Biochemist: The target is a Post-SET domain-containing protein from Saprolegniaceae, possibly just one domain: MRAVVRFQFPTTTMSILFRTLRRPATARAFSTHPSIVALRQVDPASPQNATDTYFVRTLSPGYSSCIAAKDLKVDDRIGSTVGTVYSTPTRFTIQMALDKHVEIFGGMQYANHHCNPNASFLMSESDPTVTLVAIKPIAKGDHITFDYDTTEWDMDEKFSCNCGDAACRHEIRGAKHIGDAETLRLLPNFSPSVMRSLLKHKLVQG

The starting minibinder is: SYDDLTPEEKQERLKKFDKFVKKQVKKILKAKKKGDEKKIDEGLSKIMNFPDAQFYSADVKRNLFLIAKSAS

In silico complex, binder last:
């Protein structure tokens, strides 16, 4: 499945959910954290954002995507990196625990959302190493996508999804806001943080 | 690291993880009956922070989700 083709309409992509486009002012570092000052994102198309397995392509101003550089099979490791941990989210963070958000570098930070994705992040609540793994065959040239609700519990700012899949949720707000039990059962590979929050929510609330 | 383990070493760690999960689930369900949210959270945290938990199969994650469903 070429899940990302439907995300590639440059002028209409303002309605498509991408981390880098929806919050330019709030997605910049929210604090001048000393570790943030020492590390900065580079241009998306920089060679530092590419490996033998993927590269980053800018499709329009402010819209970039992680692209498979070769065919990938189920369970292939797309990439792995150690990130920088913040107490609050930033533009390029992935939630790893209730109060921990890991900002990553090296290109995987440009993997965009899809409600029927071809990849998942393997996360830890205590180890800031993140690994992106294929959960479906991915053809060379395909966008590498994951479901943001598998790593984010309760997002401050929701955004719209127009991926076009039959299972599209249209609003991406964090796993807390998925009310359909079958959707929750079928989504692949919830992070430890989201799984813990889902289980706690059900055990306490219901 | 986990990737450097033999298949036998990975299997042994998975058995330890499964035993640990069973133990914590029993504690979590007892805490639920008492309405003790702090102990529920502590038990879940211990499971999710067990060494190398991120590398265990989707089946283990799915089983935890089904246990929570059956407790409601």
């Amino acid at each position: 499945m070429r899940a990302v083709v439907r995300f590639q309409f440059p002028t209409t992509t303002m309605s498509i959910l991408f981390r880098t486009l929806r919050r330019p002012a709030t997605a910049r570092a929210f604090s001048t954290h000393p570790s943030i000052v020492a590390l900065r994102q580079v241009d998306p198309a920089s060679p530092q954002n590419a490996t033998d397995t993927y590269f980053v392509r800018t499709l329009s101003p402010g819209y970039s995507s992680c692209i498979a550089a070769k065919d990938l099979k189920v369970d292939d490791r797309i990439g792995s990196t150690v990130g920088t941990v913040y107490s609050t989210p930033t533009r390029f963070t992935i939630q790893m625990a209730l109060d921990k958000h890991v900002e990553i570098f090296g290109g995987m930070q440009y993997a965009n959302h899809h409600c029927n994705p071809n990849a998942s992040f393997l996360m830890s609540e205590s180890d800031p190493t993140v690994t992106l793994v294929a959960i479906k065959p991915i053809a060379k040239g395909d966008h590498i996508t994951f479901d943001y609700d598998t790593t984010e519990w309760d997002m401050d700012e929701k955004f719209s999804c127009n991926c076009g899949d039959a299972a599209c949720r249209h609003e991406i707000r964090g796993a807390k806001h998925i009310g359909d039990a079958e959707t929750l059962r079928l989504l692949p590979n919830f992070s430890p943080s989201v799984m813990r929050s889902l289980l706690k929510h059900k055990l306490v609330q219901g | 690291s986990y990737d450097d383990l033999t298949p036998e070493e990975k299997q042994e760690r998975l058995k330890k993880f499964d035993k640990f999960v069973k133990k914590q689930v029993k504690k979590i369900l007892k805490a639920k009956k008492k309405g003790d949210e702090k102990k529920i959270d502590e038990g879940l945290s211990k499971i999710m922070n067990f060494p190398d938990a991120q590398f265990y199969s989707a089946d283990v994650k799915r089983n935890l989700f089904l246990i929570a469903k059956s407790a409601s």

Where do they meet?

Structural biologist: Mainly along a helical stretch of the target. Binder Leu44, Met48 and Phe65 cover a hydrophobic surface including target Leu184, Met195 and Leu199, while binder Asp41 pairs with target Arg196 and Lys200. The binder has 72 residues, so higher numbers always belong to the target. All structures and binding changes here come from a model's assessment of the interface, not from measurement.

Biochemist: Where does Gln54Tyr land relative to the starting design?

Structural biologist: Above it in predicted binding, so it becomes the baseline for further mutations. Gln54, in binder helix 2, rests against target Met123, whereas the tyrosine finds no lasting partner. The benefit may be indirect: binder Val25 gains contact with target Leu203, and binder Lys32 and Ile40 with Val204, although binder Asp3 loses its salt bridge to Arg77.

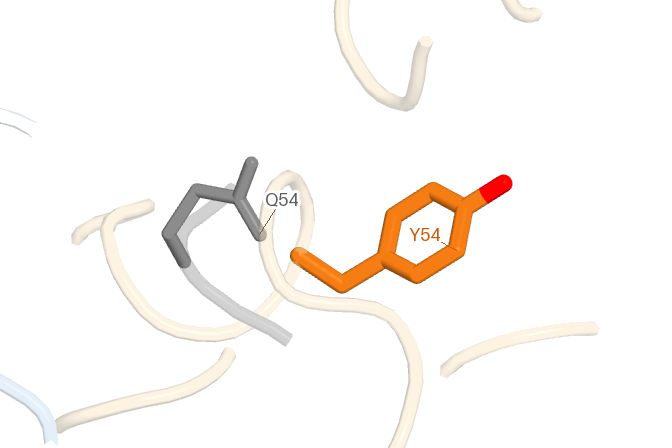
Gln54Tyr, with the old side chain gray and the new one orange; target residues, blue in close-ups, are too distant to appear here. Throughout, dashed lines are the polar contacts of just the one model drawn; the text counts only contacts that most of the models share.

Biochemist: If we swap in Ser70Ala, does the binder hold on any differently?

Structural biologist: Yes, it is predicted to lose hold, so Ser70 stays. Neither side chain at this helix 3 position steadily touches the target. Contacts elsewhere partly revert to the starting arrangement, but nothing local explains why.

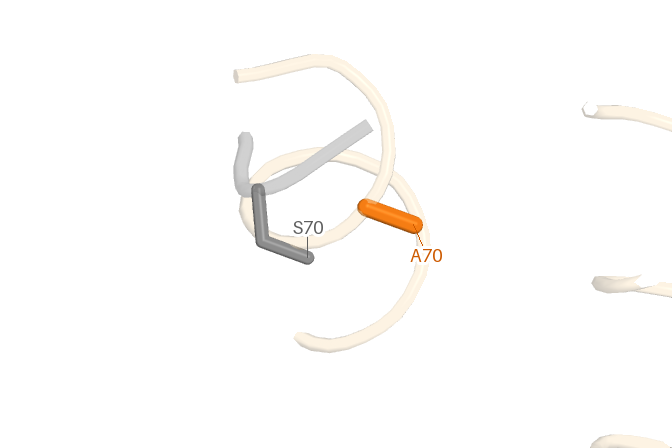
Ser70Ala, with no target residue near enough to draw.

Biochemist: Is Lys32Tyr likely to harm binding?

Structural biologist: Yes, a large loss is predicted. Lys32, in binder helix 1, hydrogen-bonds to the backbone of target Leu203 and Val204 and leans on Val204. Tyrosine engages only Leu203, and binder Val25, Ile28 and Ile40 lose their packing nearby. The rigid ring may fit this helix end less well than a flexible lysine.

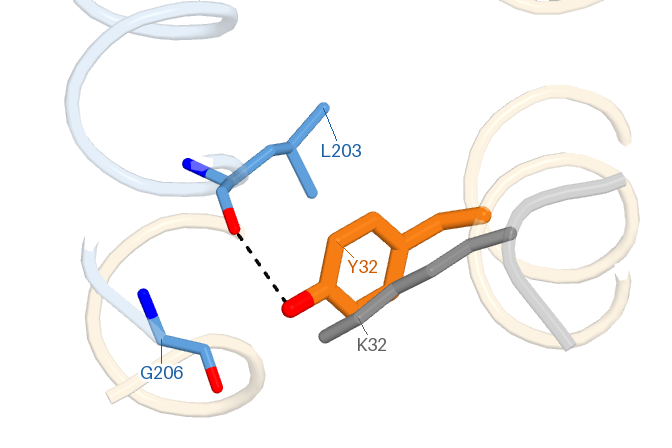
Lys32Tyr beside target Leu203 and Gly206.

Biochemist: Where does Lys32Met + Tyr56His + Ala68Gly land?

Structural biologist: Far below the baseline in the predictions, with a shifted pose. Methionine reaches target Leu199 and Leu203 but cannot donate lysine's hydrogen bonds. In the binder's loop, Tyr56 lies against target Leu122 and Pro192, while histidine only grazes Pro188. Glycine trims already faint contacts and may loosen helix 3. Any of these could contribute.

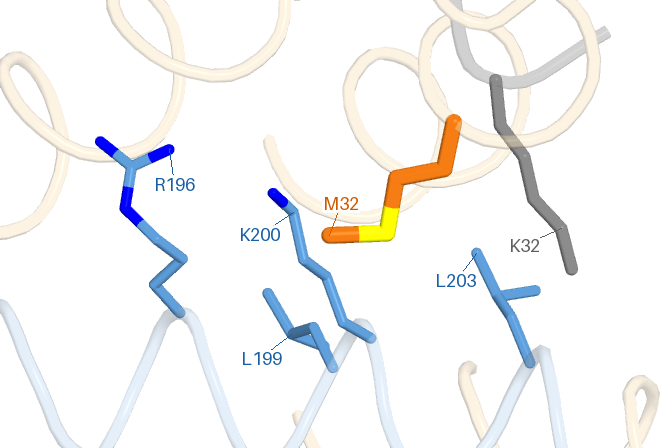
Lys32Met with target Arg196, Leu199, Lys200 and Leu203.

Biochemist: Does Gly43Leu + Asp52Ala + Phe55Gly change the binder's hold?

Structural biologist: Not really; predicted binding is about the same, and the baseline stands. Binder positions 43 and 52, in helix 2, have no stable target contact before or after. Loop residue Phe55 only brushes target Phe190, which may be why its ring seems dispensable here.

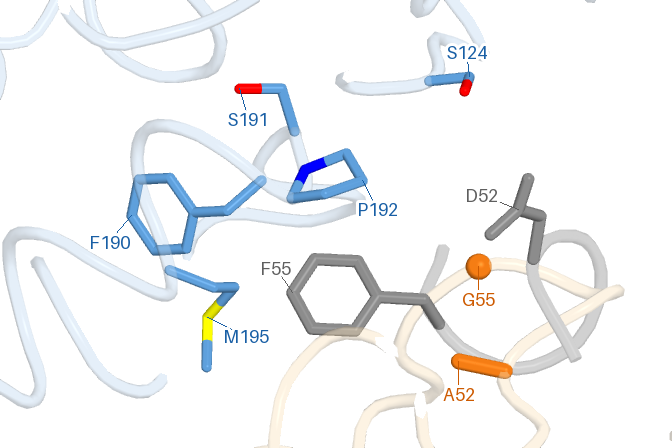
Phe55Gly + Asp52Ala near target Ser124, Phe190, Pro192 and Met195.

Biochemist: Is Ile28Leu + Asp41Arg + Asp52Lys + Phe55Ile likely to be harmful?

Structural biologist: Yes, predicted binding is far worse, and the binder cannot be placed reliably enough to read new contacts. In the baseline, its Ile28 touches target Leu203 and its Asp41 forms a salt bridge with Lys200. Arginine would turn that attraction into repulsion, a plausible cause that this combination doesn't isolate.

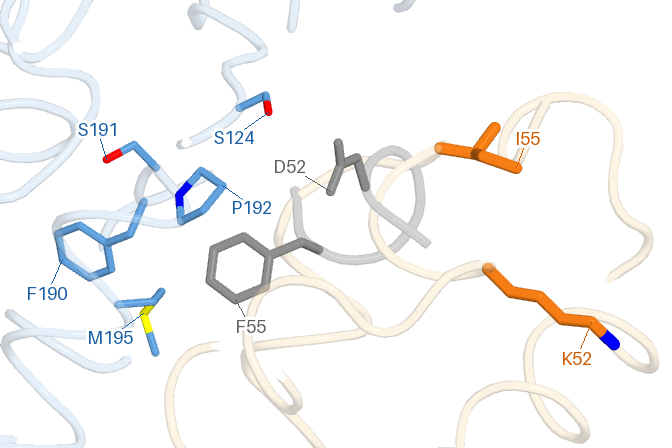
Phe55Ile + Asp52Lys laid onto the earlier pose, near target Ser124, Phe190, Pro192 and Met195.

Biochemist: How does Lys61Leu compare with the baseline?

Structural biologist: It falls below it in modelled binding. Lys61, in binder helix 3, lies against target Phe190 and Met195 and hydrogen-bonds to the backbone of Arg185 and Leu187. Leucine keeps the greasy contacts but has no amino group for those bonds. The pose shifts, and new packing against target Leu122 and Arg185 apparently fails to compensate.

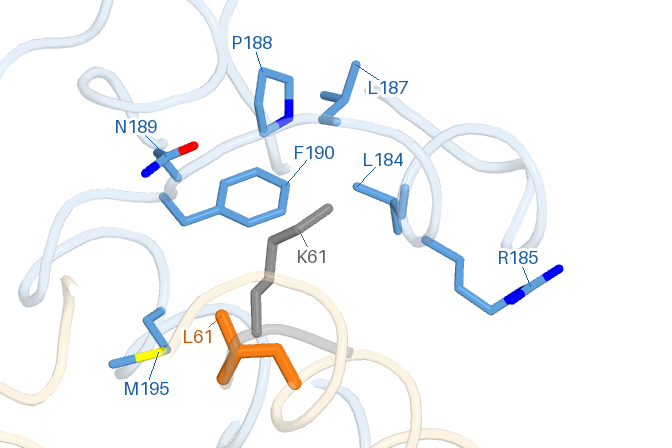
Lys61Leu among target Arg185, Leu187, Phe190 and Met195.

Biochemist: With Phe65Tyr, does the binder hold on differently?

Structural biologist: Not appreciably in the model, so Phe65 stays. Both rings reach from helix 3 to target Leu184 and Arg185, suggesting that the hydroxyl is tolerated but adds little.

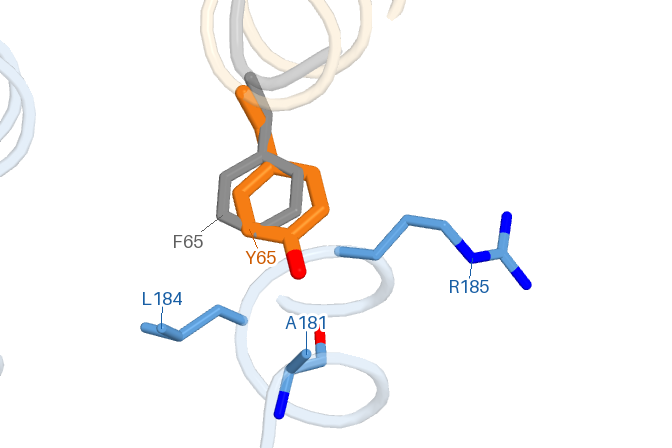
Phe65Tyr beside target Ala181, Leu184 and Arg185.

Biochemist: Would Leu29Val + Phe55Leu + Lys61Leu + Ala68Gln hurt binding?

Structural biologist: Yes, severely, the model predicts, and the pose moves. Binder position 61 again loses its hydrogen bonds, now along with its contact to target Met195. Val29 gives up a light touch on target Leu203, and Leu55 only skims the surface. Gln68 gains packing against target Lys202 and Leu203 without rescuing the mutant. The drop exceeds that of Lys61Leu alone, so the other mutations probably add to it.

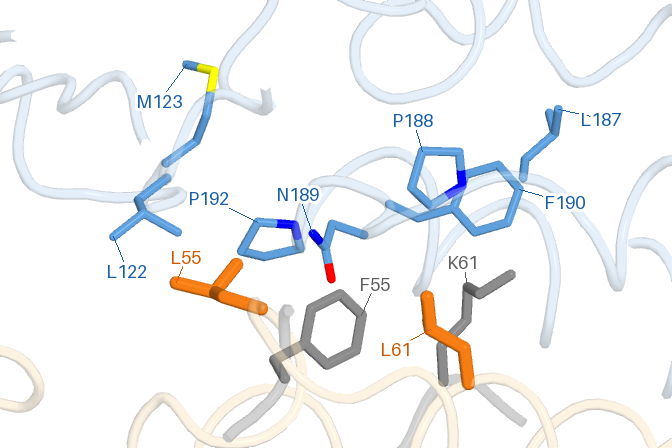
Lys61Leu + Phe55Leu with target Leu122, Leu187, Asn189 and Phe190.

Biochemist: Where does Ile40Val + Ala58Gln + Phe65Val land?

Structural biologist: Below the baseline in predicted binding. Both valines are smaller than what they replace: binder position 40 loses target Val204, and position 65 loses Leu184 and Arg185. Gln58 picks up target Pro188, but the lost hydrophobic coverage probably outweighs that.

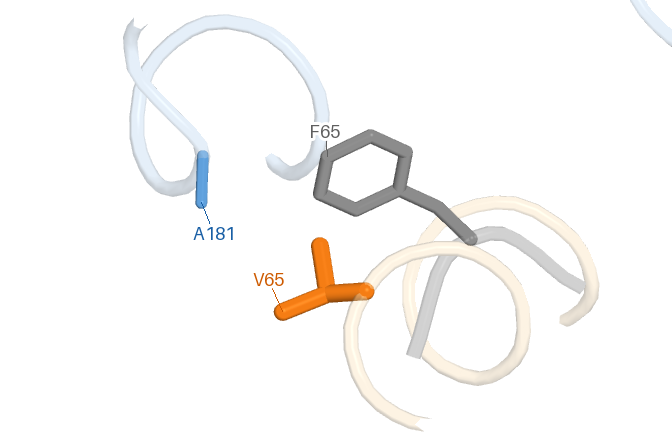
Phe65Val near target Ala181.

Biochemist: If we swap in Glu37Arg, does the grip change?

Structural biologist: Yes, it is predicted to weaken greatly, leaving no trustworthy pose. Glu37, in binder helix 2, forms a salt bridge with target Lys200. Reversing that charge is the only change, which suggests Lys200 needs acidic partners.

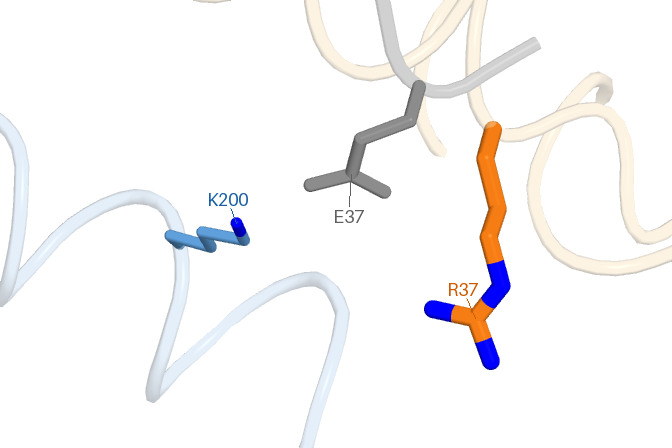
Glu37Arg with target Lys200.

Biochemist: Is Lys46Met + Met48Leu + Asp52Lys likely to be harmful?

Structural biologist: No, it is predicted to help, and becomes the baseline. Of these helix 2 positions, only 48 touches the target, where leucine keeps Met195 and Arg196 but releases Pro192. Binder Ala58 and Arg62 now meet target Arg185, Phe65 trades Arg185 for Met195, and Lys32 loses its bond to Leu203. Repacking may explain the gain, but no single mutation can take credit.

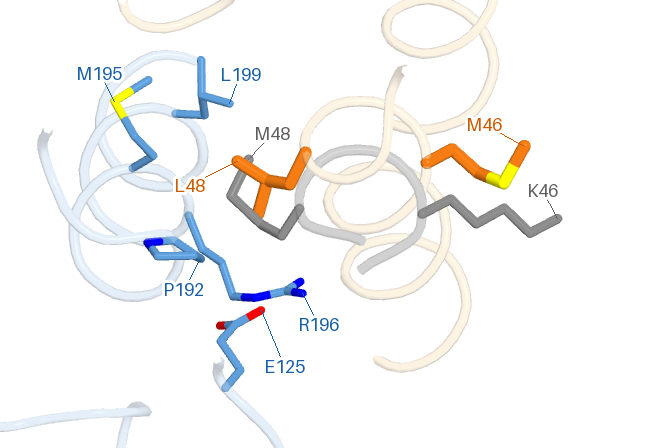
Met48Leu + Lys46Met near target Pro192, Met195, Arg196 and Leu199.

Biochemist: Where does Tyr2Asn + Glu42Lys + Phe50Asn sit against that baseline?

Structural biologist: Below it, by prediction. None of these binder positions steadily contacts the target, before or after. Yet the pose shifts, separating binder Val25 from target Leu203 and Lys32 from Val204. Perhaps the lost aromatic rings support the binder's own fold; the contacts don't settle it.

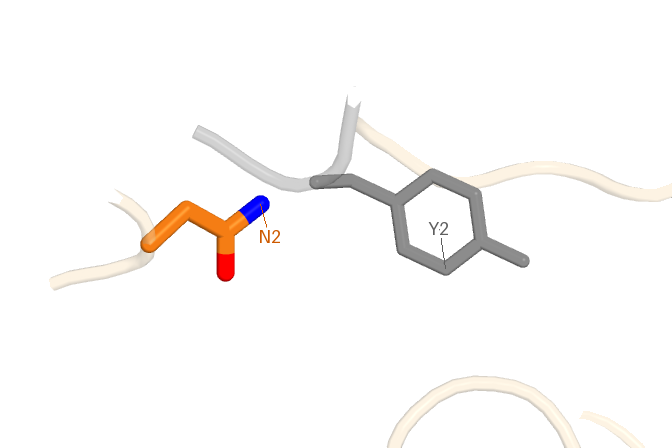
Tyr2Asn, with no target residue within drawing range.

Biochemist: Does Asp18Glu + Leu44Ile + Pro51Met + Leu64Val alter the hold?

Structural biologist: Yes, it is predicted to hold far better, and all four mutations carry forward. Met51 reaches target Met195, where proline had no steady contact, and removing proline may also regularize helix 2. Ile44 keeps target Leu199 and Lys200 but leaves Arg196, Val64 retains Met195 and Leu199, and position 18 stays off the interface. Binder Ile47 also gains Leu199, and Lys32 regains its bond to Leu203. Met51 is a tempting explanation, but it is not tested alone.

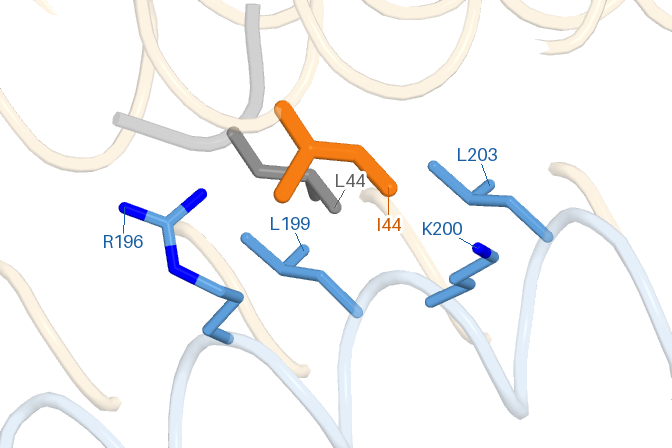
Leu44Ile with target Arg196, Leu199, Lys200 and Leu203.

Biochemist: Is Ile28Val + Leu48Ser + Ala58Val + Phe65Asn likely to harm binding?

Structural biologist: Yes, the computed loss is large, and the binder sits differently. Its Phe65 now covers target Asp180, Thr183, Leu184, Leu187 and Leu198; asparagine holds none of them. Ser48 makes only glancing contacts where leucine presses on target Pro192 and Arg196. Val58 loses target Pro188, though Val28 keeps Leu203. Replacing large hydrophobic groups with small polar ones probably removes important anchors.

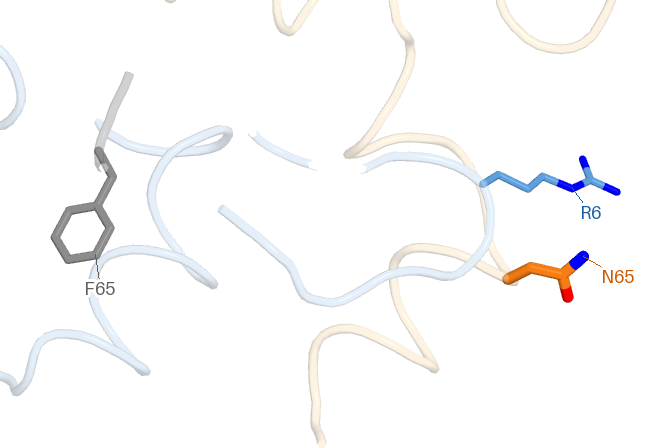
Phe65Asn near target Arg6.

Biochemist: Where does Lys16Leu land?

Structural biologist: On par in predicted binding, so Lys16 stays. Neither residue at this helix 1 position engages the target, consistent with a neutral change.

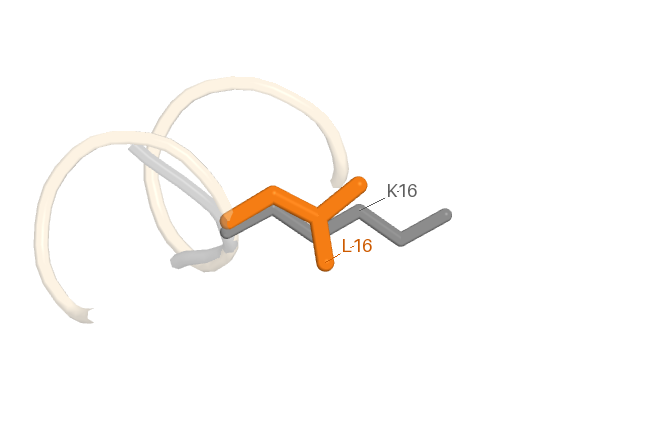
Lys16Leu, with no target residue close enough to show.

Biochemist: Which design comes out best overall?

Structural biologist: The one carrying Asp18Glu + Leu44Ile + Lys46Met + Met48Leu + Pro51Met + Asp52Lys + Gln54Tyr + Leu64Val. It is predicted to bind far better than the start, with a confidently modelled interface. Its sequence is: SYDDLTPEEKQERLKKFEKFVKKQVKKILKAKKKGDEKKIDEGISMILNFMKAYFYSADVKRNVFLIAKSAS

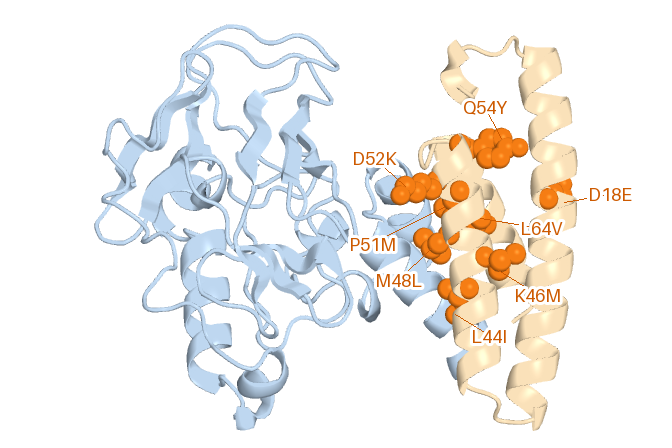
The whole final complex, target pale blue and binder pale orange, with side chains that differ from the start as orange spheres.

Biochemist: So what does this target want from a binder?

Structural biologist: The predictions favor a hydrophobic center with polar anchors around it. Binder Ile44, Ile47, Leu48, Met51 and Val64 together cover target Pro192, Met195 and Leu199, while binder Val25, Ile28 and Ile40 enclose Leu203 and Val204. Position 65 suits an aromatic ring facing target Leu184.

Around that center, they favor lysines at binder positions 32 and 61 to hydrogen-bond with the target's backbone, and acids at 37 and 41 facing target Lys200. They argue against reversing those acidic charges, replacing those lysines with hydrophobic or aromatic residues, and, on evidence from combined mutations, putting small side chains at 48 and 65. Even positions outside the interface deserve care, since changing them can move the predicted pose.